Target, NADH-quinone oxidoreductase subunit C from Bacteria: MTDPVEAQAIFDTLKGKFGDAVVELQSEGFSPAFIVVAPAAVNGIARFLKDDPALSFDSLMSLSGVDYKDRLAVAYHLHSMKLRHAIGMKAFLPSEAPSLPTVDDVWPAANFQEREAYDLFGIGFEGSKDLRRILLPEDWEGHPLRKDYKYPDFYHGIKV
Starting binder, an 86-residue minibinder: MSLEELLKEFKGEPAYDIFSRLMFVFQRLIEITSDEKEKEKKISELKQAAKKVMKKIKKEGDSDEKARPEILIEFLKEIKKILDEQ

Here is the predicted structure of the unmutated complex.
């Protein structure tokens, strides 16, 4: 668990390097806190978080899509096994045509978790070579964890 | 009891791998989106939904390919309700 002082220090470091692409720190109710970043900057910030010796976020613990009704997000939980600290990163996206750069070139574990977020939320990951469903059947229509999703009355002739 | 321990009771059932993956995805989603107070409640609800789904799979069997899509949609609807709770 990363304490609030450490999360603020990480935020300040990112803010100093990436400026307005580092939007806010969301600490209340979260462990670890989330650093909100602009979607377009996600890959560059991810690489810095991994490669900077003082940060060394070498492990992607989890990646998930989120639907907040008025907008979508991708949320990342990052861990440094080397330095034993953790941070959240979050990028908000519009509900229409949501996409942001892949981070599978930073953490290979992101590949399958990005595909899960695509499958359930319809979030695109720019630069991902084979972005397709891995949870739902390939002929499934739509992305069922979207708040605006309408479930079909029938699937392959079976009432659902 | 953890979700891993709960799901072991259903290991060997034909749909186990698919639904266990989904249940762990949903656990991660709850953990990343909920505050500490709500997290515990929603995880408990996920475990109850998991028990319900696994009992249906066991009762109906995998020899009926058409039952899996119906069960999957019912599960997704329950999960969506849990995730939408304030």
């Amino acid at each position: 668990m990363t304490d609030p002082v450490e999360a603020q220090a990480i935020f300040d470091t990112l803010k100093g390097k990436f400026g307005d692409a580092v939007v806010e720190l969301q600490s209340e109710g979260f462990s670890p806190a989330f650093i909100v970043v602009a979607p377009a900057a996600v890959n560059g910030i991810a690489r810095f978080l991994k490669d900077d010796p003082a940060l060394s976020f070498d492990s992607l613990m989890s990646l998930s899509g989120v639907d907040y009704k008025d907008r979508l997000a991708v949320a990342y939980h990052l861990h440094s096994m080397k330095l034993r600290h953790a941070i959240g990163m979050k990028a908000f996206l519009p509900s229409e045509a949501p996409s942001l750069p892949t981070v599978d070139d930073v953490w290979p574990a992101a590949n399958f978790q990005e595909r899960e977020a695509y499958d359930l939320f319809g979030i695109g990951f720019e630069g991902s070579k084979d972005l397709r469903r891995i949870l739902l059947p390939e002929d499934w229509e739509g992305h069922p964890l979207r708040k605006d999703y309408k479930y079909p009355d029938f699937y392959h002739g079976i009432k659902v | 009891m953890s979700l891993e321990e709960l799901l072991k009771e259903f290991k060997g059932e034909p749909a186990y791998d698919i639904f266990s993956r989904l249940m762990f995805v949903f656990q991660r989603l709850i953990e990343i989106t909920s505050d500490e107070k709500e997290k515990e409640k929603k995880i408990s609800e996920l475990k109850q939904a998991a028990k319900k789904v696994m009992k249906k799979i066991k009762k109906e069997g995998d020899s009926d390919e058409k039952a899996r899509p119906e069960i999957l949609i019912e599960f997704l609807k329950e999960i969506k309700k849990i995730l939408d709770e304030q």

Every structure and every outcome on this page was computed; nothing was measured in a laboratory. The target is a subunit of respiratory complex I, which passes electrons from NADH to quinone.

The site combined a greasy surface with scattered charges. The binder's helix 2 lay against target helix residues Glu116 and Phe121 and strand residues Phe34, Val66, Ala75 and His77. Its helix 4 ran along target loops that offered Leu135, Leu136, Trp140, Pro144, Leu145, Lys147, Tyr151, Tyr155 and Val160. In the starting design, binder Ile32 and Ile73 filled greasy areas, while Arg28 and Asp84 formed salt bridges with target Glu116 and Lys147.

The first variant carried two mutations, Leu29→Val in helix 2 and Asp84→Lys near the end of helix 4. Leu29 had rested against target Phe121, and Asp84 had paired with target Lys147.

This variant was a much poorer predicted binder than the starting design, which remained the working design. The model no longer placed either residue reliably. Lysine at 84 would set two positive charges near each other, a likely problem, but the mutations were not separated.

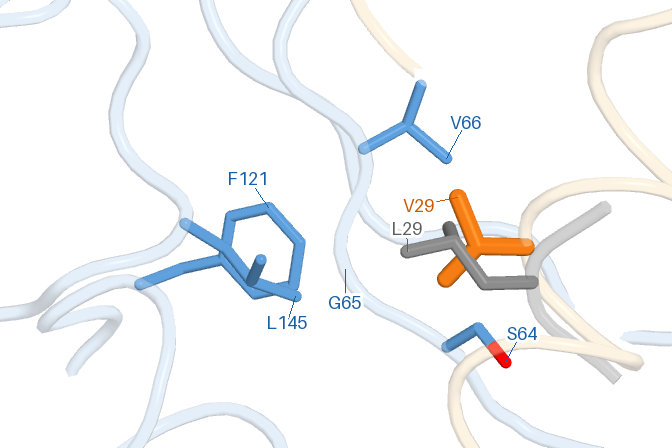
Close-up of Leu29→Val near target Ser64, Gly65, Val66, Phe121 and Leu145, with the old side chain gray, the new one orange and the target's residues blue. These views use one predicted model apiece and draw its polar contacts as dashes; only those that persist from model to model count as bonds in the text.

Next came Arg28→Asn in helix 2 with Glu70→Asp and Leu83→Met in helix 4. Arg28 had held the salt bridge with target Glu116, Glu70 had lain against Val160, and Leu83 had covered Leu145.

As a predicted binder it was about equal to the working design, and the mutations were not kept. Asn28 gave up the salt bridge and sat against target Ser62, Asp70 touched Ile158 and Val160, and Met83 had no lasting contact. Perhaps the surrounding interface made up for the lost charge pair.

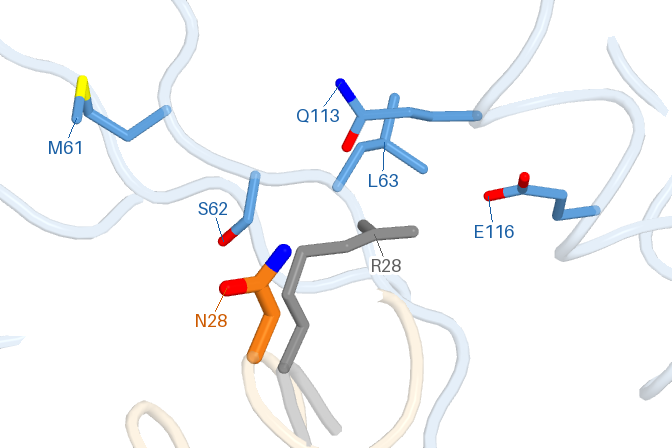
Close-up of Arg28→Asn near target Met61, Ser62, Leu63, Gln113 and Glu116.

The third variant joined Thr33→Tyr in helix 2 to Ile73→Leu and Lys80→Tyr in helix 4. Thr33 had touched target Val66. Ile73 had nestled among Trp140, Tyr151 and Val160, and Lys80 had hydrogen-bonded to the backbone of Arg146 while lying against Tyr151.

The result was a much poorer predicted binder, so the working design stood. None of the three new residues had a dependable placement. Tyrosine is far bulkier than threonine and lacks lysine's charge, so either tyrosine might have been at fault; the combination cannot say which.

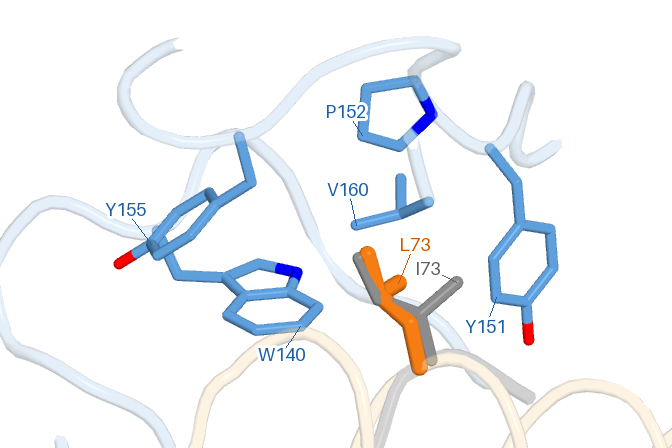
Close-up of Ile73→Leu near target Trp140, Tyr151, Pro152, Tyr155 and Val160.

In another variant, Ile73→Glu replaced the same greasy residue beside target Trp140, Tyr151 and Val160, and Asp84→Trp replaced the partner of target Lys147.

It too was a much poorer predicted binder, and neither mutation was carried forward. The model lost its certainty about both positions. A charged glutamate suits a greasy pocket badly, and tryptophan cannot replace aspartate's negative charge; either change, or both, could have done the harm.

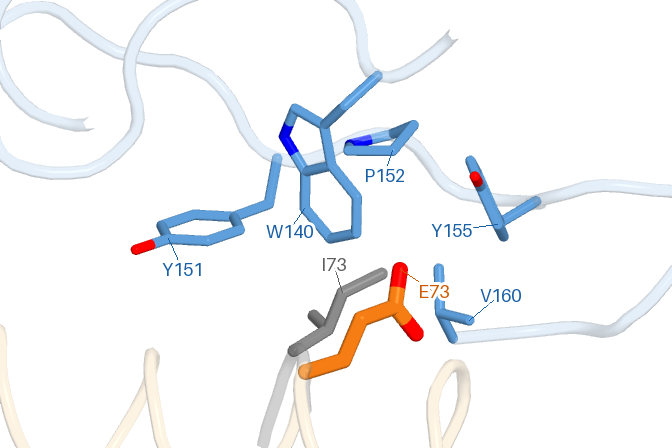
Close-up of Ile73→Glu, with the variant laid onto the earlier design's pose, near target Trp140, Tyr151, Pro152, Tyr155 and Val160.

Two more helix 4 mutations followed together, Leu76→Lys and Lys80→Arg. Leu76 had been in contact with target Pro144 and Tyr151; Lys80 had bonded to the backbone of Arg146 and leaned on Tyr151.

With both in place the variant was a much poorer predicted binder, and the working design was unchanged. Neither side chain could be placed with confidence. Since Lys80→Arg preserved the positive charge, putting a charge at greasy position 76 is the likelier cause, though this was not tested alone.

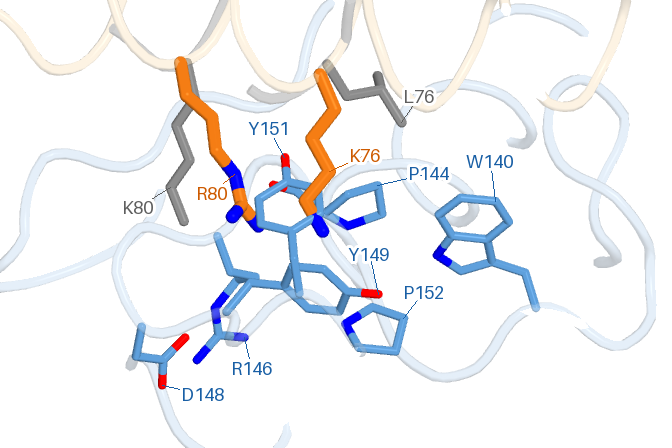
Close-up of Leu76→Lys and Lys80→Arg, with the variant laid onto the earlier design's pose, near target Trp140, Pro144, Arg146, Asp148, Tyr149, Tyr151 and Pro152.

Lys66→Glu was a single mutation at the start of helix 4, where the lysine had no lasting contact with the target.

The swap left predicted binding essentially unchanged, and Lys66 was retained. Glu66 made no lasting contact either, although nearby Glu70 lost its touch on target Val160. A residue facing away from the target would be expected to matter little, even when its charge is reversed.

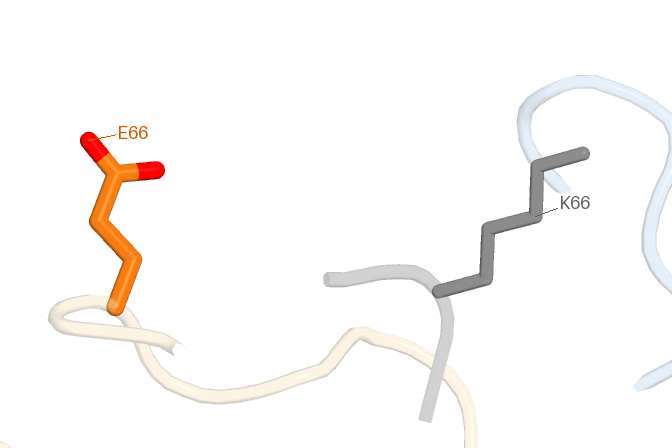
Close-up of Lys66→Glu, with the old binder laid onto the new pose; no target residue is close enough to be drawn.

Leu29→Gln then tested position 29 by itself, again replacing the leucine that lay against target Phe121.

This variant was no better and no worse a predicted binder, to within a small margin, and Leu29 stayed. Gln29 kept the Phe121 contact and added a hydrogen bond to the backbone of Gly65, while Thr33, Asp35 and Glu70 lost their contacts with Val66, Gly29 and Val160. The polar gain may have offset those losses.

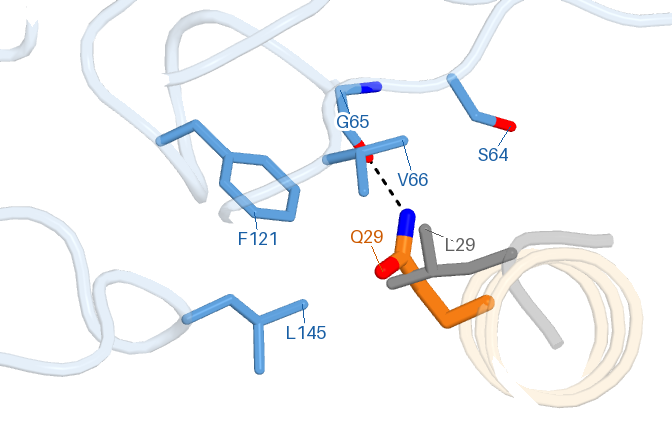
Close-up of Leu29→Gln near target Ser64, Gly65, Val66, Phe121 and Leu145.

Phe26→Trp, also alone, enlarged an aromatic residue in helix 2 that had been in contact with target Leu145.

It was a much poorer predicted binder, and the working design kept Phe26. Trp26 had no reliable placement. As tryptophan is greasy and aromatic too, its extra bulk is the likeliest difficulty.

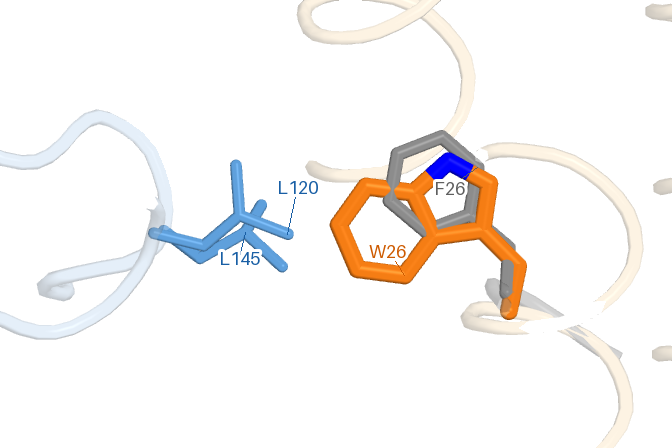
Close-up of Phe26→Trp near target Leu120 and Leu145.

Arg21→Asp reversed a charge near the start of helix 2. The arginine had only grazed target Ile134.

Predicted binding held about level, and the mutation was not adopted. Asp21 made similarly faint contact with Phe112 and Leu135, and Glu70 lost Val160. With so little contact before or after, a small effect is unsurprising.

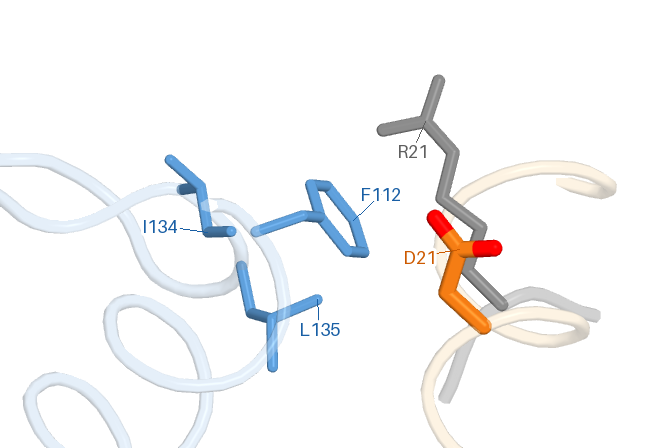
Close-up of Arg21→Asp near target Phe112, Ile134 and Leu135.

Leu22→Val shortened a helix 2 side chain that had covered target Leu135.

The variant was roughly the equal of the working design as a predicted binder, and Leu22 remained. Val22 reached Leu135 only weakly, as its smaller size would suggest. Elsewhere Pro69 gained Pro137 and Lys77 a hydrogen bond to the backbone of Val160, while Glu70 lost Val160 and Leu72 lost Trp140.

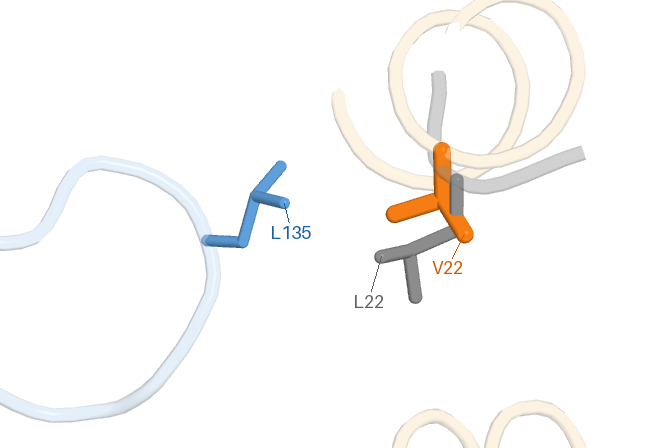
Close-up of Leu22→Val near target Leu135.

Leu72→Arg put a long, charged side chain into helix 4 where leucine had been resting on target Leu136 and Trp140.

This was a better predicted binder, and Arg72 entered the working design. It hydrogen-bonded to the backbone of Leu135 and lay along Pro137. Arg21 also gained a salt bridge with Glu116, Pro69 met Pro137, and Leu76 exchanged Tyr151 for Leu136. Arginine probably helped by pairing a polar bond with contact along its greasy stem.

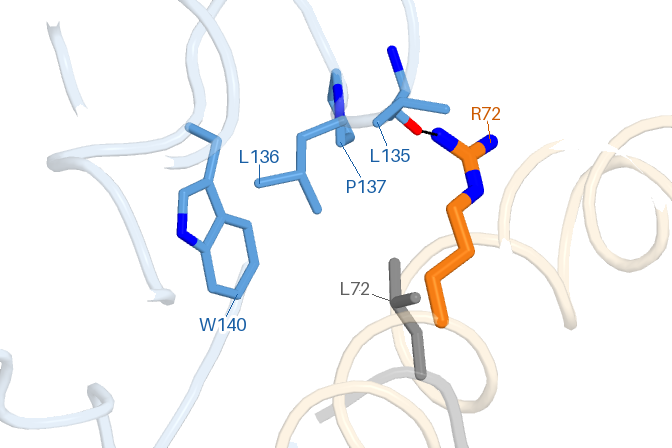
Close-up of Leu72→Arg near target Leu135, Leu136, Pro137 and Trp140.

Starting from that design, Phe26→Ile and Glu31→Asp changed helix 2 together. Phe26 had covered target Leu145, and Glu31 had just reached His77.

The pair made a better predicted binder, and both mutations were carried forward. Ile26 touched Leu120 and Leu145 only lightly, and Asp31 still only brushed His77. Around them, Val25 gained Leu135, Ile32 gained Ser62 and Leu76 gained Leu145, while Arg28 lost Ser62. A smaller greasy residue at 26 may have let its neighbors settle closer, but the two mutations were never separated.

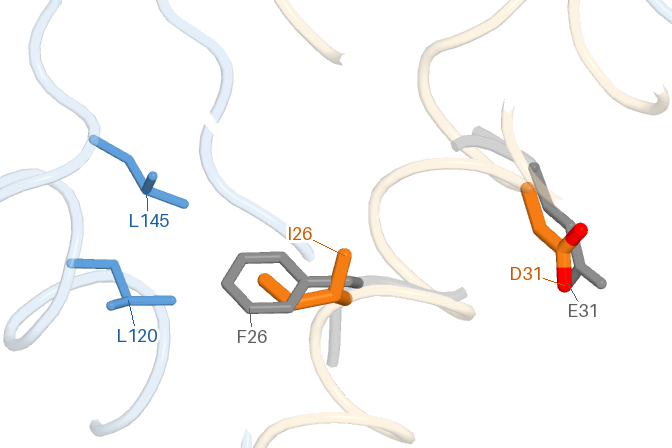
Close-up of Phe26→Ile and Glu31→Asp near target Leu120 and Leu145.

Arg28→Lys and Lys80→Ser were then combined. Arg28 was touching target Gln113 and paired with Glu116; Lys80 bonded to the backbone of Lys147 and lay against Leu145, Lys147 and Tyr151.

The outcome was a much poorer predicted binder, and neither mutation was kept. Lys28 preserved the Glu116 salt bridge, added a hydrogen bond to Gln113 and touched Ser62. Ser80 kept only a hydrogen bond to Tyr151. Serine's short, uncharged side chain therefore looks the more likely cause, without proof from a separate test.

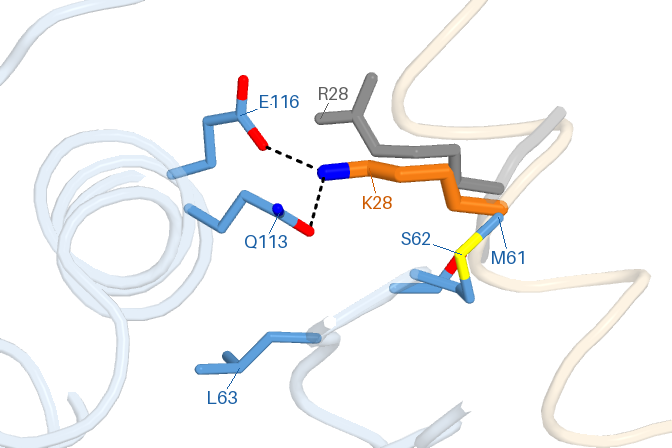
Close-up of Arg28→Lys near target Met61, Ser62, Leu63, Gln113 and Glu116.

Asp35→Pro altered the loop after helix 2, where the aspartate had been touching target Gly29 and Phe30.

It scarcely moved predicted binding, and Asp35 stayed in the working design. Pro35 held on to Phe30 but not Gly29, and Arg28 lost Gln113. Proline's greasy ring can still suit an aromatic neighbor, which may be why the loss of polarity cost little.

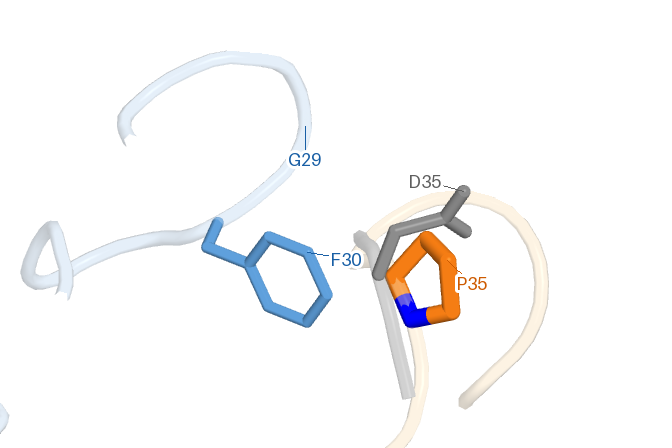
Close-up of Asp35→Pro near target Gly29 and Phe30.

Three mutations came next: Arg21→His and Asp31→Glu in helix 2, and Pro69→Asn at helix 4. Arg21 was lying against target Ile134 and Leu135, Asp31 was at the edge of His77, and Pro69 was touching Pro137 and Tyr155. The change at 31 restored the original glutamate.

Together they gave a better predicted binder, and all three joined the working design. His21 hydrogen-bonded to Glu116 while keeping Ile134 and Leu135; Glu31 still only skimmed His77; Asn69 touched Tyr155 and Ile158. Arg72 gained Leu136, and Ile73 traded Tyr151 for Ile158 and Val160. Histidine's mix of polar and aromatic character fits its surroundings, but its share of the gain is unknown.

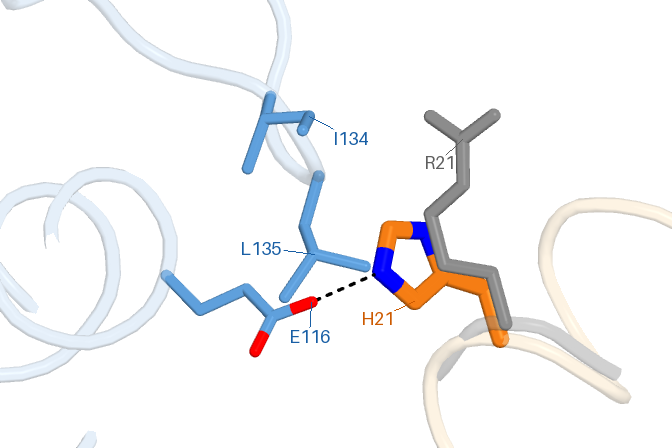
Close-up of Arg21→His near target Glu116, Ile134 and Leu135.

A further variant joined Asp35→Pro, Ile57→Val in helix 3 and Asn69→Tyr in helix 4. Asp35 was touching target Gly29, Ile57 had no lasting contact, and Asn69 lay by Tyr155 and Ile158.

This one was a poorer predicted binder, and the working design was left alone. Pro35 moved to Phe30, Val57 remained without contact, and Tyr69 spread over Trp140, Tyr155 and Val160, while Ile73 lost Ile158. More contact did not mean a better prediction here, and the contacts do not explain why.

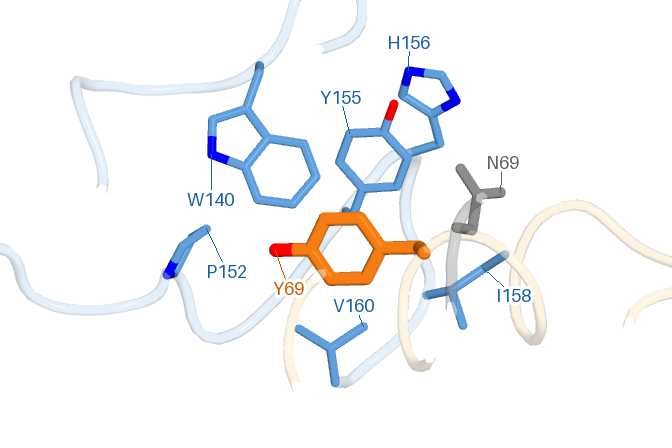
Close-up of Asn69→Tyr near target Trp140, Pro152, Tyr155, His156, Ile158 and Val160.

Arg28→Leu, Ile32→Tyr and Ile79→Leu were tried as a set. Arg28 touched target Gln113 and paired with Glu116; Ile32 sat among Phe34, Ser62, Ala75, Tyr76 and His77; Ile79 skirted Leu145.

The set produced a much poorer predicted binder, and none of it was retained. The whole binder shifted on the target. Leu28 barely reached Ser62, Tyr32 kept only Phe34 and His77, and Leu79 lost its contact. Losing a charge opposite Glu116 and adding bulk at 32 are both plausible causes.

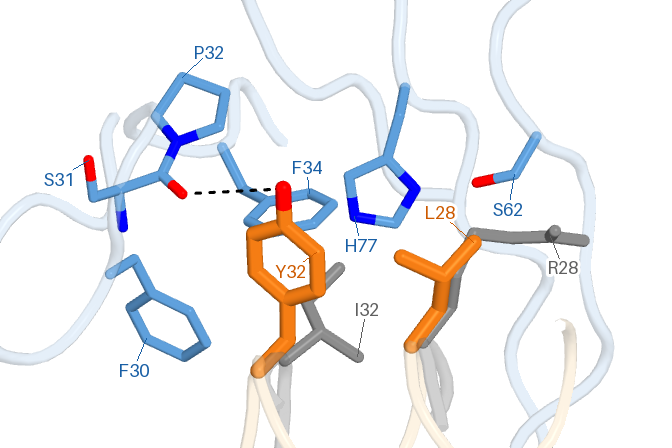
Close-up of Ile32→Tyr and Arg28→Leu, with the old binder laid onto the new pose, near target Phe30, Ser31, Pro32, Phe34, Ser62 and His77.

Tyr16→Gly removed a large aromatic side chain from helix 2 at a position with no lasting target contact.

The variant was a poorer predicted binder, and Tyr16 was kept. Gly16 also touched nothing on the target. Asn69 and Ile73 lost Ile158, while Lys66 and Glu70 gained it. These shifts do not account for the result; the missing bulk may have mattered within the binder itself.

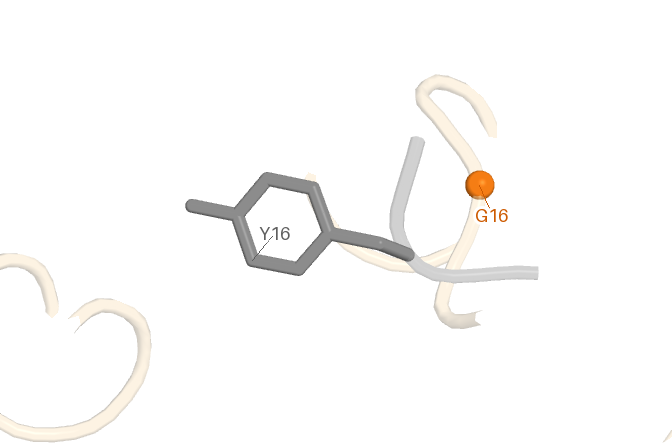
Close-up of Tyr16→Gly; no target residue is close enough to be drawn.

The best design overall was therefore the one carrying Arg21→His, Phe26→Ile, Pro69→Asn and Leu72→Arg, a much better predicted binder than the start: MSLEELLKEFKGEPAYDIFSHLMFVIQRLIEITSDEKEKEKKISELKQAAKKVMKKIKKEGDSDEKARNEIRIEFLKEIKKILDEQ

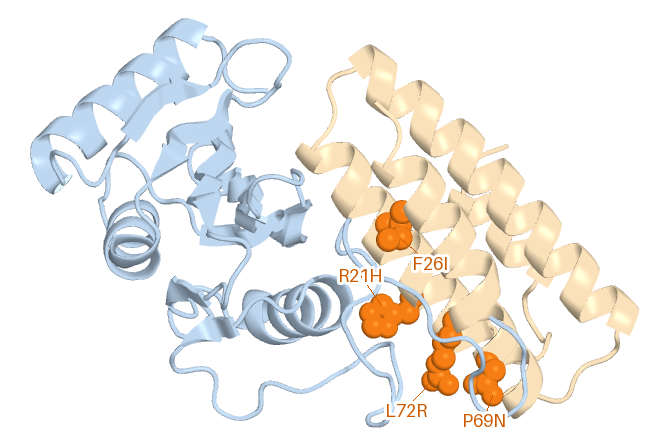
The whole final complex, with the target pale blue, the binder pale orange and the side chains that differ from the start shown as orange spheres.

For this target, the predictions favor a binder that meets greasy surface with compact greasy side chains and places polar ones where they find a partner. Ile32 covers Phe34, Ala75 and His77, and Ile73 covers Ile158 and Val160; the bulkier or charged replacements tried there appeared only in much poorer variants, always in company. Leu76 belongs to the same greasy stretch, and lysine there fared no better, again untested alone. Position 26 is the clearest case for limited size, since tryptophan alone was harmful, whereas isoleucine arrived in an improved pair.

Among polar positions, arginine at 72 has the firmest support, having helped by itself beside Leu135 and Pro137. Histidine at 21 and asparagine at 69 came with a shared gain, so their separate value is open. Lys80, near the backbone of Arg146 and Lys147, and Asp84, opposite Lys147, are best left alone: every variant that changed either was much poorer, though never through that change alone. Arg28 suits Glu116, yet asparagine was tolerated in the early design, so that salt bridge may not be essential in every setting.

Other positions are more forgiving. Valine at 22, glutamine at 29 and proline at 35 each made little difference alone, as did reversing the charge at 66. Lack of contact is no guarantee of freedom, however, as Tyr16 showed. What the predictions advise against is excess bulk at 26, charge in the greasy stretch of helix 4, and giving up the charged partners of Lys147 and the nearby backbone.